# An antibody against a phage tail collar domain

A surface that mixes oily side chains, charges and exposed backbone poses a chemical problem for any binder. Covering the oily parts frees ordered water, but covering a polar group is costly unless the binder replaces the water it loses. The site on this bacterial phage tail collar domain-containing protein was such a mixture, spread across loops and a short helical stretch. All structures and binding outcomes described here were computed, and none came from an experiment.

Target sequence: MEAYIGTIQLFAGNYAPKDWAFCDGKLLNIRGNEAIFSIIGTQYGGDGHTTFALPNLPNVGDTRYIFCMVGIYPPRE

Starting antibody Fv: VH: QVQLQQSGADLVRPGASVKLSCTASGFSIIIYYMHWVKQRPEQGLEWIGRILAGDGDTKYAPKFQDKATLTADTSSNTAYLQLSSLTSEDTAVYYCGRLEIQQSWGQGTTLTVSS VL: DIVMTQSQKLMSTSVGDRVSITCKASQIVRFDLAWYQQKPGQSPKPLIYLASFRNTGVPDRFTGSGSGTDFTLTINNVQSDDLADYFCLQTYGAPVTFGAGTKLELK

Backbone model:
Amino acid sequence: MEAYIGTIQLFAGNYAPKDWAFCDGKLLNIRGNEAIFSIIGTQYGGDGHTTFALPNLPNVGDTRYIFCMVGIYPPRE
Amino acid sequence: QVQLQQSGADLVRPGASVKLSCTASGFSIIIYYMHWVKQRPEQGLEWIGRILAGDGDTKYAPKFQDKATLTADTSSNTAYLQLSSLTSEDTAVYYCGRLEIQQSWGQGTTLTVSS
Amino acid sequence: DIVMTQSQKLMSTSVGDRVSITCKASQIVRFDLAWYQQKPGQSPKPLIYLASFRNTGVPDRFTGSGSGTDFTLTINNVQSDDLADYFCLQTYGAPVTFGAGTKLELK
């Protein structure tokens, strides 16, 4: 079952699964990531013209938050 | 390259039903909405509804709630618009499209409802 | 329903001019605003998505700006091929709604 783009989960592994990224506040180009940008905008950073940022979430012990980069485009309603 | 290929023009009688098709290539209707839109001559576009084939989520404009039925076949990446109880008011060009991010539109299907 | 208003129905221009076409939403739609071009007998041709990003193949003389409720499509150095109808649409809320259009014609 595919997740919605933008889903956040805790993950116990030391590398992010395919199609997921750690929530480390990294800047992303809007081009190539338009679906993610349309969901989260610049609320976590970026200039909104070229870049935006993923959430920057602290680790929970040895676990880290992961963000779904590829998945179902979430319905707004 | 994204393409939306729609079924050919159709001429039907009042009272009948018709099922129009839209096959997508270059993106998946499992993860992106397919929208359907009606355009009558000298009029703008009217949104009929949308379907997300991955979870079967559908939404219809109130005007089309009792007129249109949206379905999809994920194995062929094809969306369908069924129109029922046809009248002359249903004569129009019907477009399918992905609209939320980069737009992609089908070539349109002309439906003529005539005695 | 979110009403999309294009206050100019017809704009007359000359080749080489700069024109600005406006679109106003009755409610905030963020940046979920697109522009398309349509000529008689043709399907809609996408121009701008997410308020300000050009679709692939769209010349850079087309620019989109605005957010929230007030949006503008600007065409710099108008060419004869740009004479067409221009429409905005919003995908922020269902139903998806469209502006009534702005026709661009030669003086």

HC and LC mark residues of the antibody's heavy and light chains, numbered sequentially along each chain and not by an antibody scheme. In the starting model, the HC lay mainly against the target loop from G71 to E77, while the LC met target I30, R31, the helical stretch from E34 to S38, and R76. Each mutant was made from the incumbent, the best design up to that point, and compared with it.

## The HC loops around target Y73

HC I101V left the modelled interaction about as strong as before. The isoleucine, in CDR-H3, had rested against target E34 and A35. Valine, also branched and nonpolar but a carbon shorter, kept both contacts and touched target Y73 as well. The extra carbon apparently mattered little, and the starting design remained the incumbent.

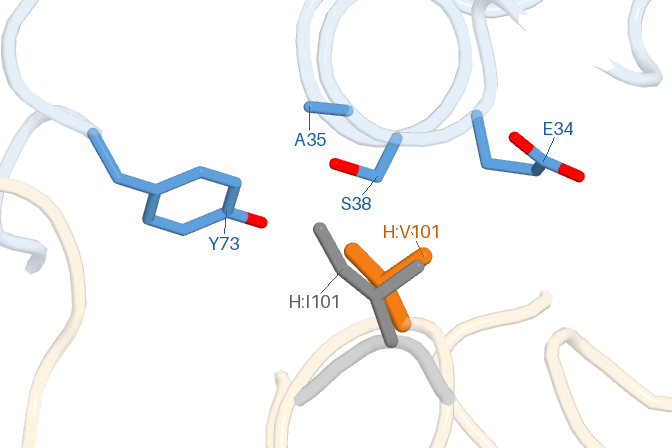
HC I101V near target E34, A35, S38 and Y73, with the old side chain in gray, the new one in orange and target residues in blue. Here and below, any dashes link polar atoms that lie close in one sampled model; the discussion ignores those that don't recur across predictions.

With HC Y33M, the modelled interaction became much stronger. In CDR-H1, the tyrosine had lain against target P75, whereas methionine reached both Y73 and P75. Nearby, HC Y32 gained contact with target Y73 and HC L52 with target P75. A slender, flexible side chain probably fitted between the two target rings better than a rigid aromatic one, letting its neighbors settle closer. The gain came even though HC I31 lost its packing against target G71 and I72, and HC K59 its salt bridge to target E77. This mutant became the incumbent.

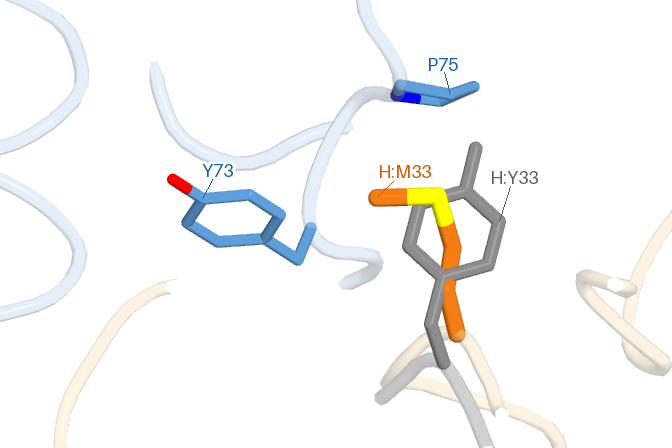
HC Y33M beside target Y73 and P75.

Next door, HC Y32F made no appreciable difference to the modelled interaction. Either ring lay against target Y73, suggesting that the hydroxyl contributed little. HC I31 recovered its contacts with target G71 and I72 without evident benefit, and the tyrosine was kept.

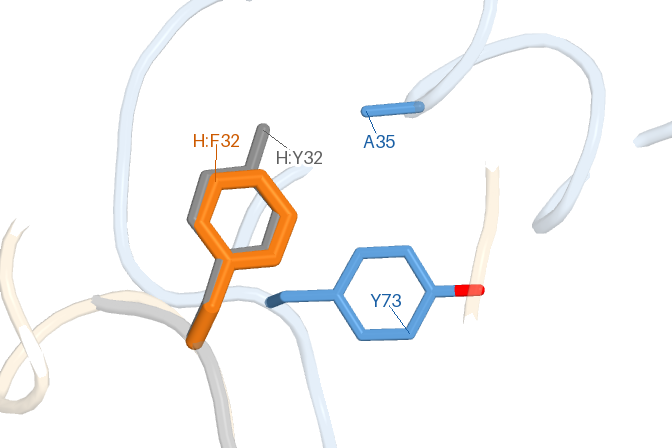
HC Y32F with target A35 and Y73.

## The LC near target I30 and R76

The combination LC F53Y/R54Q/Y92R weakened the modelled interaction. In CDR-L2, LC F53 had leaned on target I30 and R31; tyrosine kept only I30 and added a hydrogen bond to the backbone of target H49. LC R54 had grazed target R31, and glutamine found no steady partner. In CDR-L3, the ring of LC Y92 had packed against target R76, where the new arginine put positive charge beside positive charge. LC F31 also slipped off target S38 and G41. Charge repulsion was a plausible cause, but no edit was tested alone, and all three were discarded.

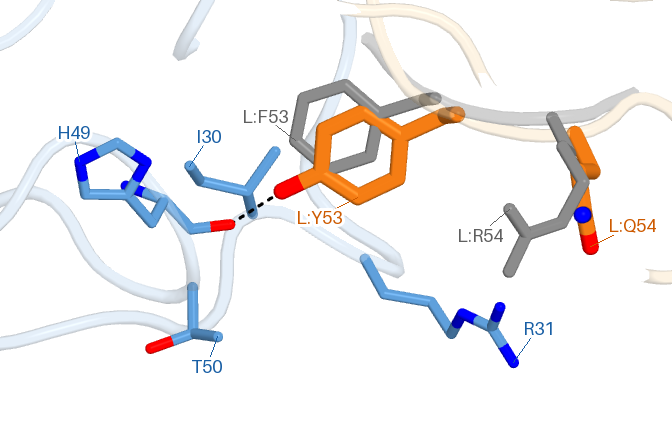
LC F53Y/R54Q near target I30, R31, H49 and T50.

## The HC along target G71 to P75

The modelled interaction was essentially unchanged by HC I30M. Isoleucine and methionine both merely brushed target I72, so this CDR-H1 position seemed too peripheral for the exchange to matter. The incumbent stood.

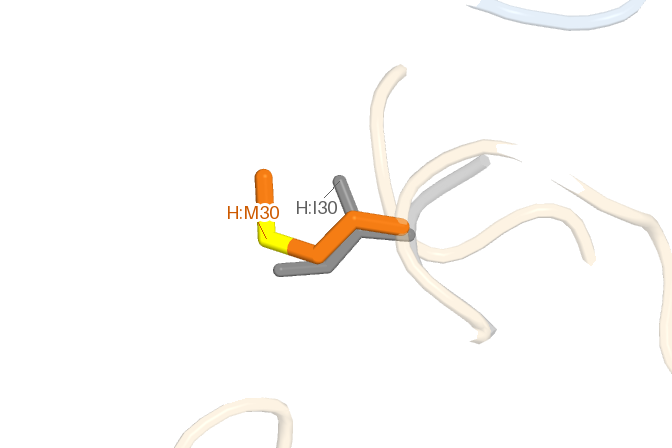
HC I30M, with no target residue close enough to be drawn.

HC L52N gave a weaker modelled interaction. The CDR-H2 leucine had nestled against target I72 and P75, while asparagine only skimmed I72, Y73 and P75. An amide of similar size was probably a poor substitute on this nonpolar surface, where it found no hydrogen bond to repay the loss of water. HC I31 regained contact with target G71, but that did not compensate, and the leucine stayed.

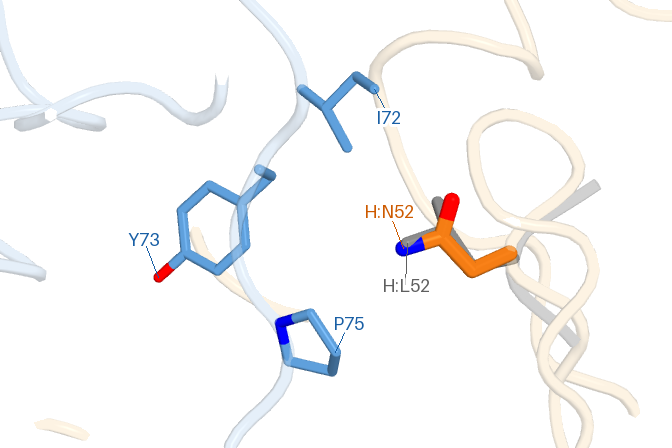
HC L52N facing target I72, Y73 and P75.

After HC I31R, the modelled interaction grew stronger. In the incumbent, this CDR-H1 residue had contributed only a backbone-to-backbone hydrogen bond with target Y73. Arginine preserved that bond, packed against target E2, G71 and I72, and formed a salt bridge with E2. Its long hydrocarbon stem and charged tip seemed well matched to a loop surface with an acid just beyond it. The edit was carried forward.

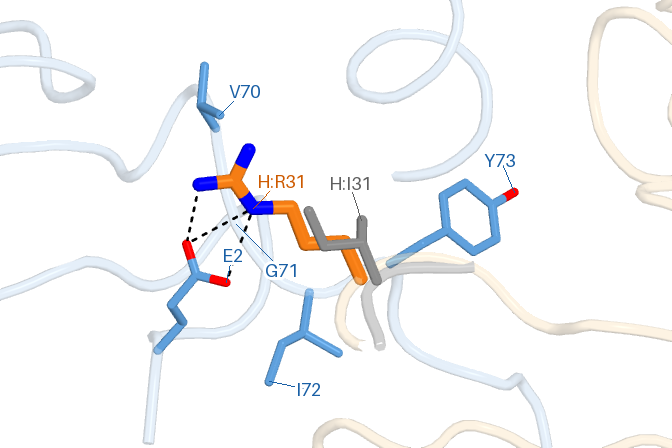
HC I31R among target E2, V70, G71, I72 and Y73.

HC E100P made the modelled interaction far weaker. Both glutamate and proline touched target Y73, so the direct contact did not explain the result. The losses lay elsewhere: HC R31 left target I72, HC R50 left target P75, and HC D55 lost its hydrogen bond to target Y4. Proline restricts the backbone and lacks an amide hydrogen, so it may have distorted CDR-H3 and shifted how the HC sat, although removal of the charge could also have mattered. The glutamate was retained.

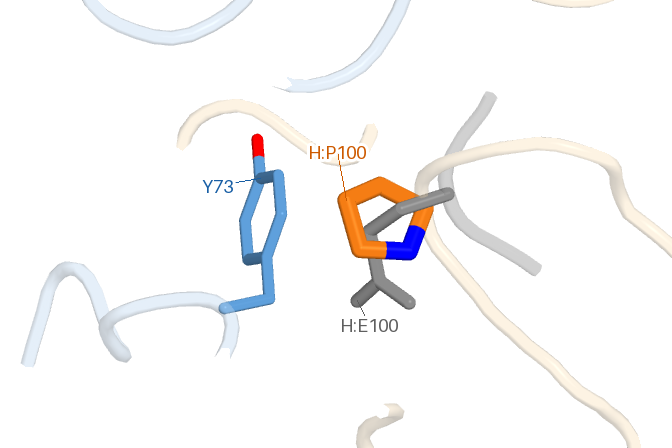
HC E100P against target Y73.

HC D55I strengthened the modelled interaction. The CDR-H2 aspartate had made a hydrogen bond to target Y4; isoleucine gave that up and packed against target M1, Y4, I72 and P75. These side chains formed a largely nonpolar patch, which probably gained more from being covered than from a polar bond. LC R54 also picked up a hydrogen bond to target R31 through its backbone. Although HC R31 lost contact with target I72, HC R50 with target P75 and LC F53 with target R31, this mutant took over as the incumbent.

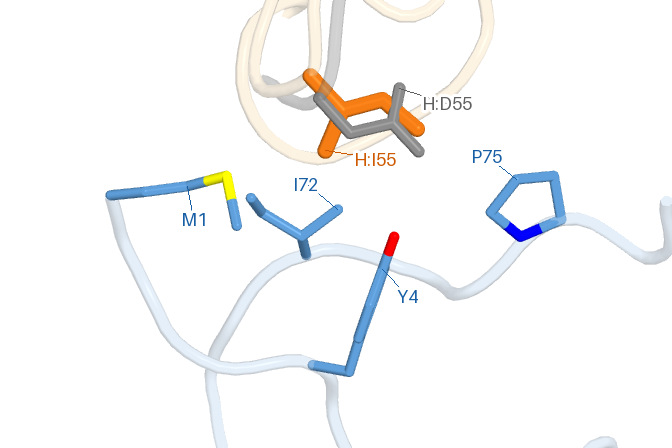
HC D55I with target M1, Y4, I72 and P75.

## The LC between target F37 and E77

For LC D32G, the modelled interaction came out about the same. The CDR-L1 aspartate had formed a salt bridge with target R76, and glycine made no lasting contact. Hydrogen bonds from LC R30 to the target S38 backbone and from the LC R54 backbone to target R31 also disappeared. However, LC R30 no longer sat close to the like charge of target R76, which may have offset these losses. The salt bridge appeared dispensable, but the incumbent was not displaced.

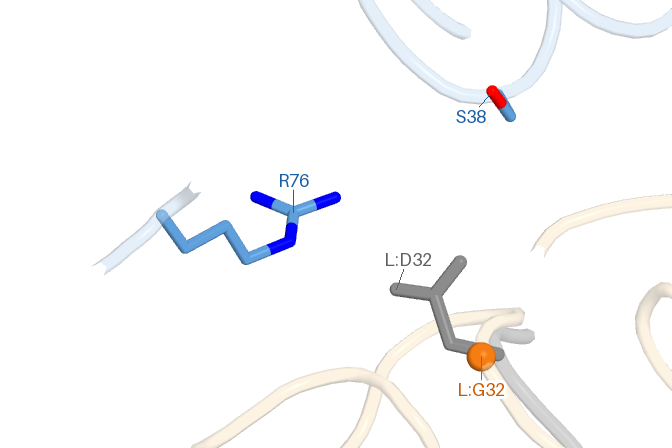
LC D32G near target S38 and R76.

The modelled interaction weakened with LC F31D. The CDR-L1 phenylalanine had covered target F37, S38 and G41, whereas aspartate held no steady contact. A small, strongly hydrated acid presumably could not replace a broad ring on this surface. Hydrogen bonds from LC R30, Y49 and R54 to target S38, E34 and R31, respectively, were lost too. New packing elsewhere, including LC L50 against target F37, did not make up the difference, and the edit was dropped.

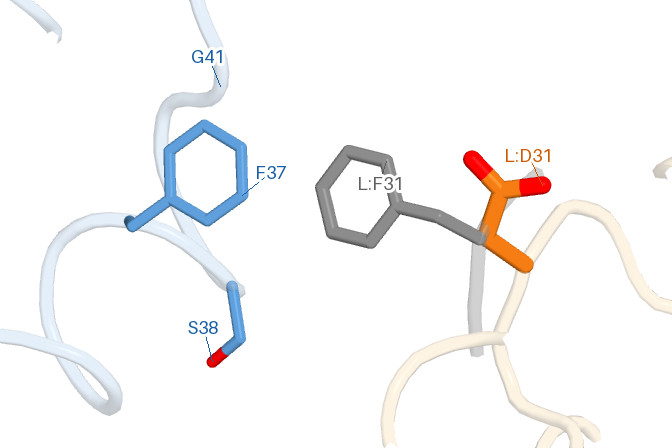
LC F31D beside target F37, S38 and G41.

Together, LC D32H/Y92W/G93S produced a stronger modelled interaction. Histidine exchanged the salt bridge with target R76 for packing against target S38 and a hydrogen bond to its backbone. In CDR-L3, tryptophan kept the tyrosine's packing and backbone hydrogen bond with target R76, offering a larger aromatic face of the kind that suits an arginine. Serine made a hydrogen bond to target E77, where glycine had had no steady partner.

HC K59 also came to rest against target E77, while LC R30 lost both its bond to target S38 and its closeness to target R76. The gain could not be assigned to any one edit, and all three passed into the new incumbent.

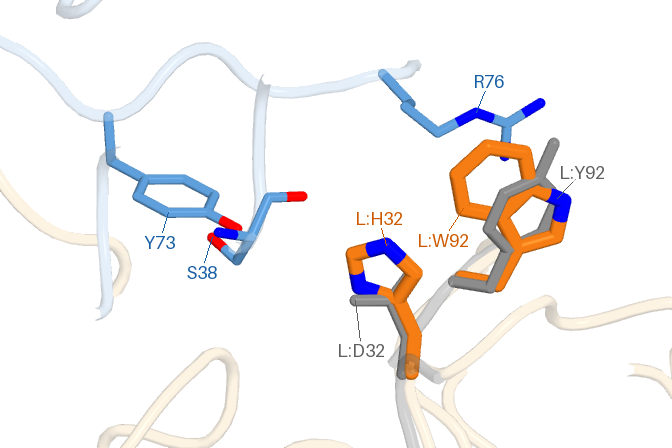
LC D32H/Y92W with target S38, Y73 and R76.

## The HC near the target's amino terminus

HC I30Y neither strengthened nor weakened the modelled interaction noticeably. The isoleucine had only grazed target E2 and I72. Tyrosine packed against target I72, and HC R31 regained that contact too, yet the closer approach brought no clear return. As with methionine, the position seemed tolerant, and the isoleucine remained.

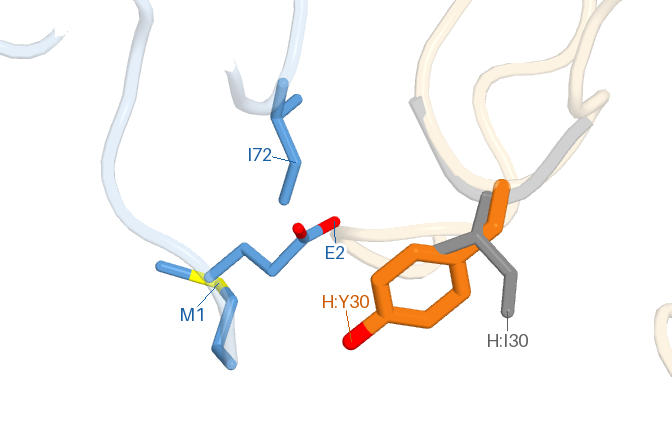
HC I30Y near target M1, E2 and I72.

A weaker modelled interaction followed HC G54L. The CDR-H2 glycine had lightly touched target M1 and I72. Leucine packed against target I72, but its neighbor HC I55 lost target Y4, I72 and P75. The added bulk may have crowded that neighbor out, or the loop may have needed a backbone shape that glycine adopts easily. The glycine was kept.

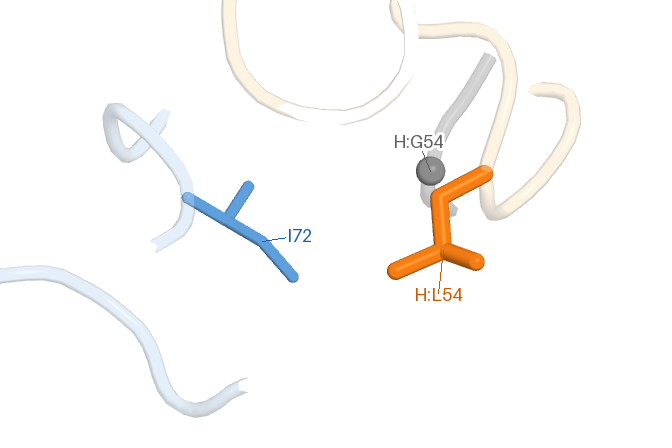
HC G54L beside target I72.

HC R31N also left the modelled interaction weaker. Asparagine kept the backbone bond with target Y73 and the packing against target G71, and made hydrogen bonds to target E2 and the G71 backbone. It gave up arginine's salt bridge and packing with target E2. Since both isoleucine and asparagine did less well here, arginine's reach and positive charge were the likely advantage. The incumbent held.

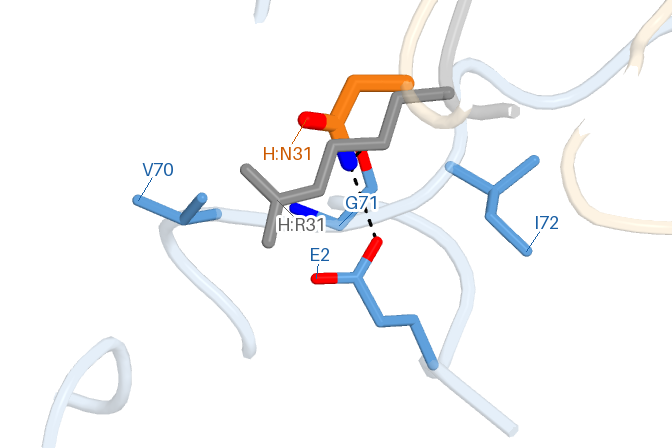
HC R31N with target E2, V70, G71 and I72.

## What the target wanted from a binder

The best design carried HC I31R/Y33M/D55I and LC D32H/Y92W/G93S. Its modelled interaction was far stronger than that of the starting antibody, and its interface was predicted with confidence.

Final sequence: VH: QVQLQQSGADLVRPGASVKLSCTASGFSIIRYMMHWVKQRPEQGLEWIGRILAGIGDTKYAPKFQDKATLTADTSSNTAYLQLSSLTSEDTAVYYCGRLEIQQSWGQGTTLTVSS VL: DIVMTQSQKLMSTSVGDRVSITCKASQIVRFHLAWYQQKPGQSPKPLIYLASFRNTGVPDRFTGSGSGTDFTLTINNVQSDDLADYFCLQTWSAPVTFGAGTKLELK

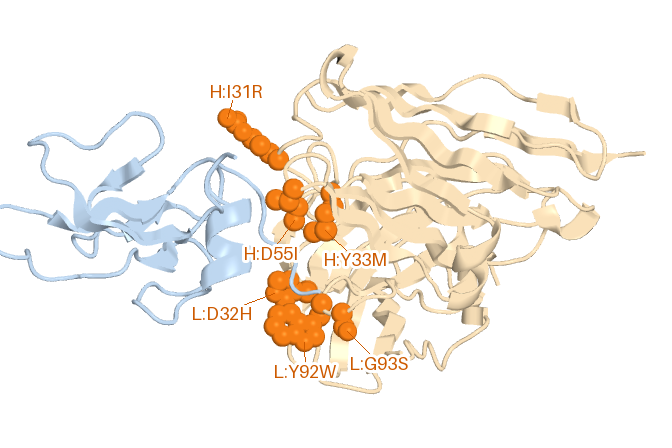
The final complex, with the target in pale blue, the binder in pale orange and side chains that differ from the start as orange spheres.

On the HC, the predictions favored nonpolar cover for target M1, Y4, I72, Y73 and P75, supplied by flexible HC M33 and branched HC L52 and I55. They also favored a long, positive side chain at HC 31, able to reach target E2 while its backbone bonded to target Y73. HC 30, 32 and 101 tolerated the substitutions tried, without predicted gain.

On the LC, the predictions favored an aromatic ring at LC 31 over target F37, S38 and G41. They favored LC H32, W92 and S93 as a set, placing a ring against target R76 and hydrogen-bonding side chains at target S38 and E77. The salt bridge to target R76 was not required.

The predictions argued against small polar or acidic residues on the nonpolar patches at HC 52, HC 55 and LC 31, against bulk at HC 54, and especially against proline at HC 100. A positive charge at LC 92, facing target R76, also looked best avoided, although it was tested only alongside other edits.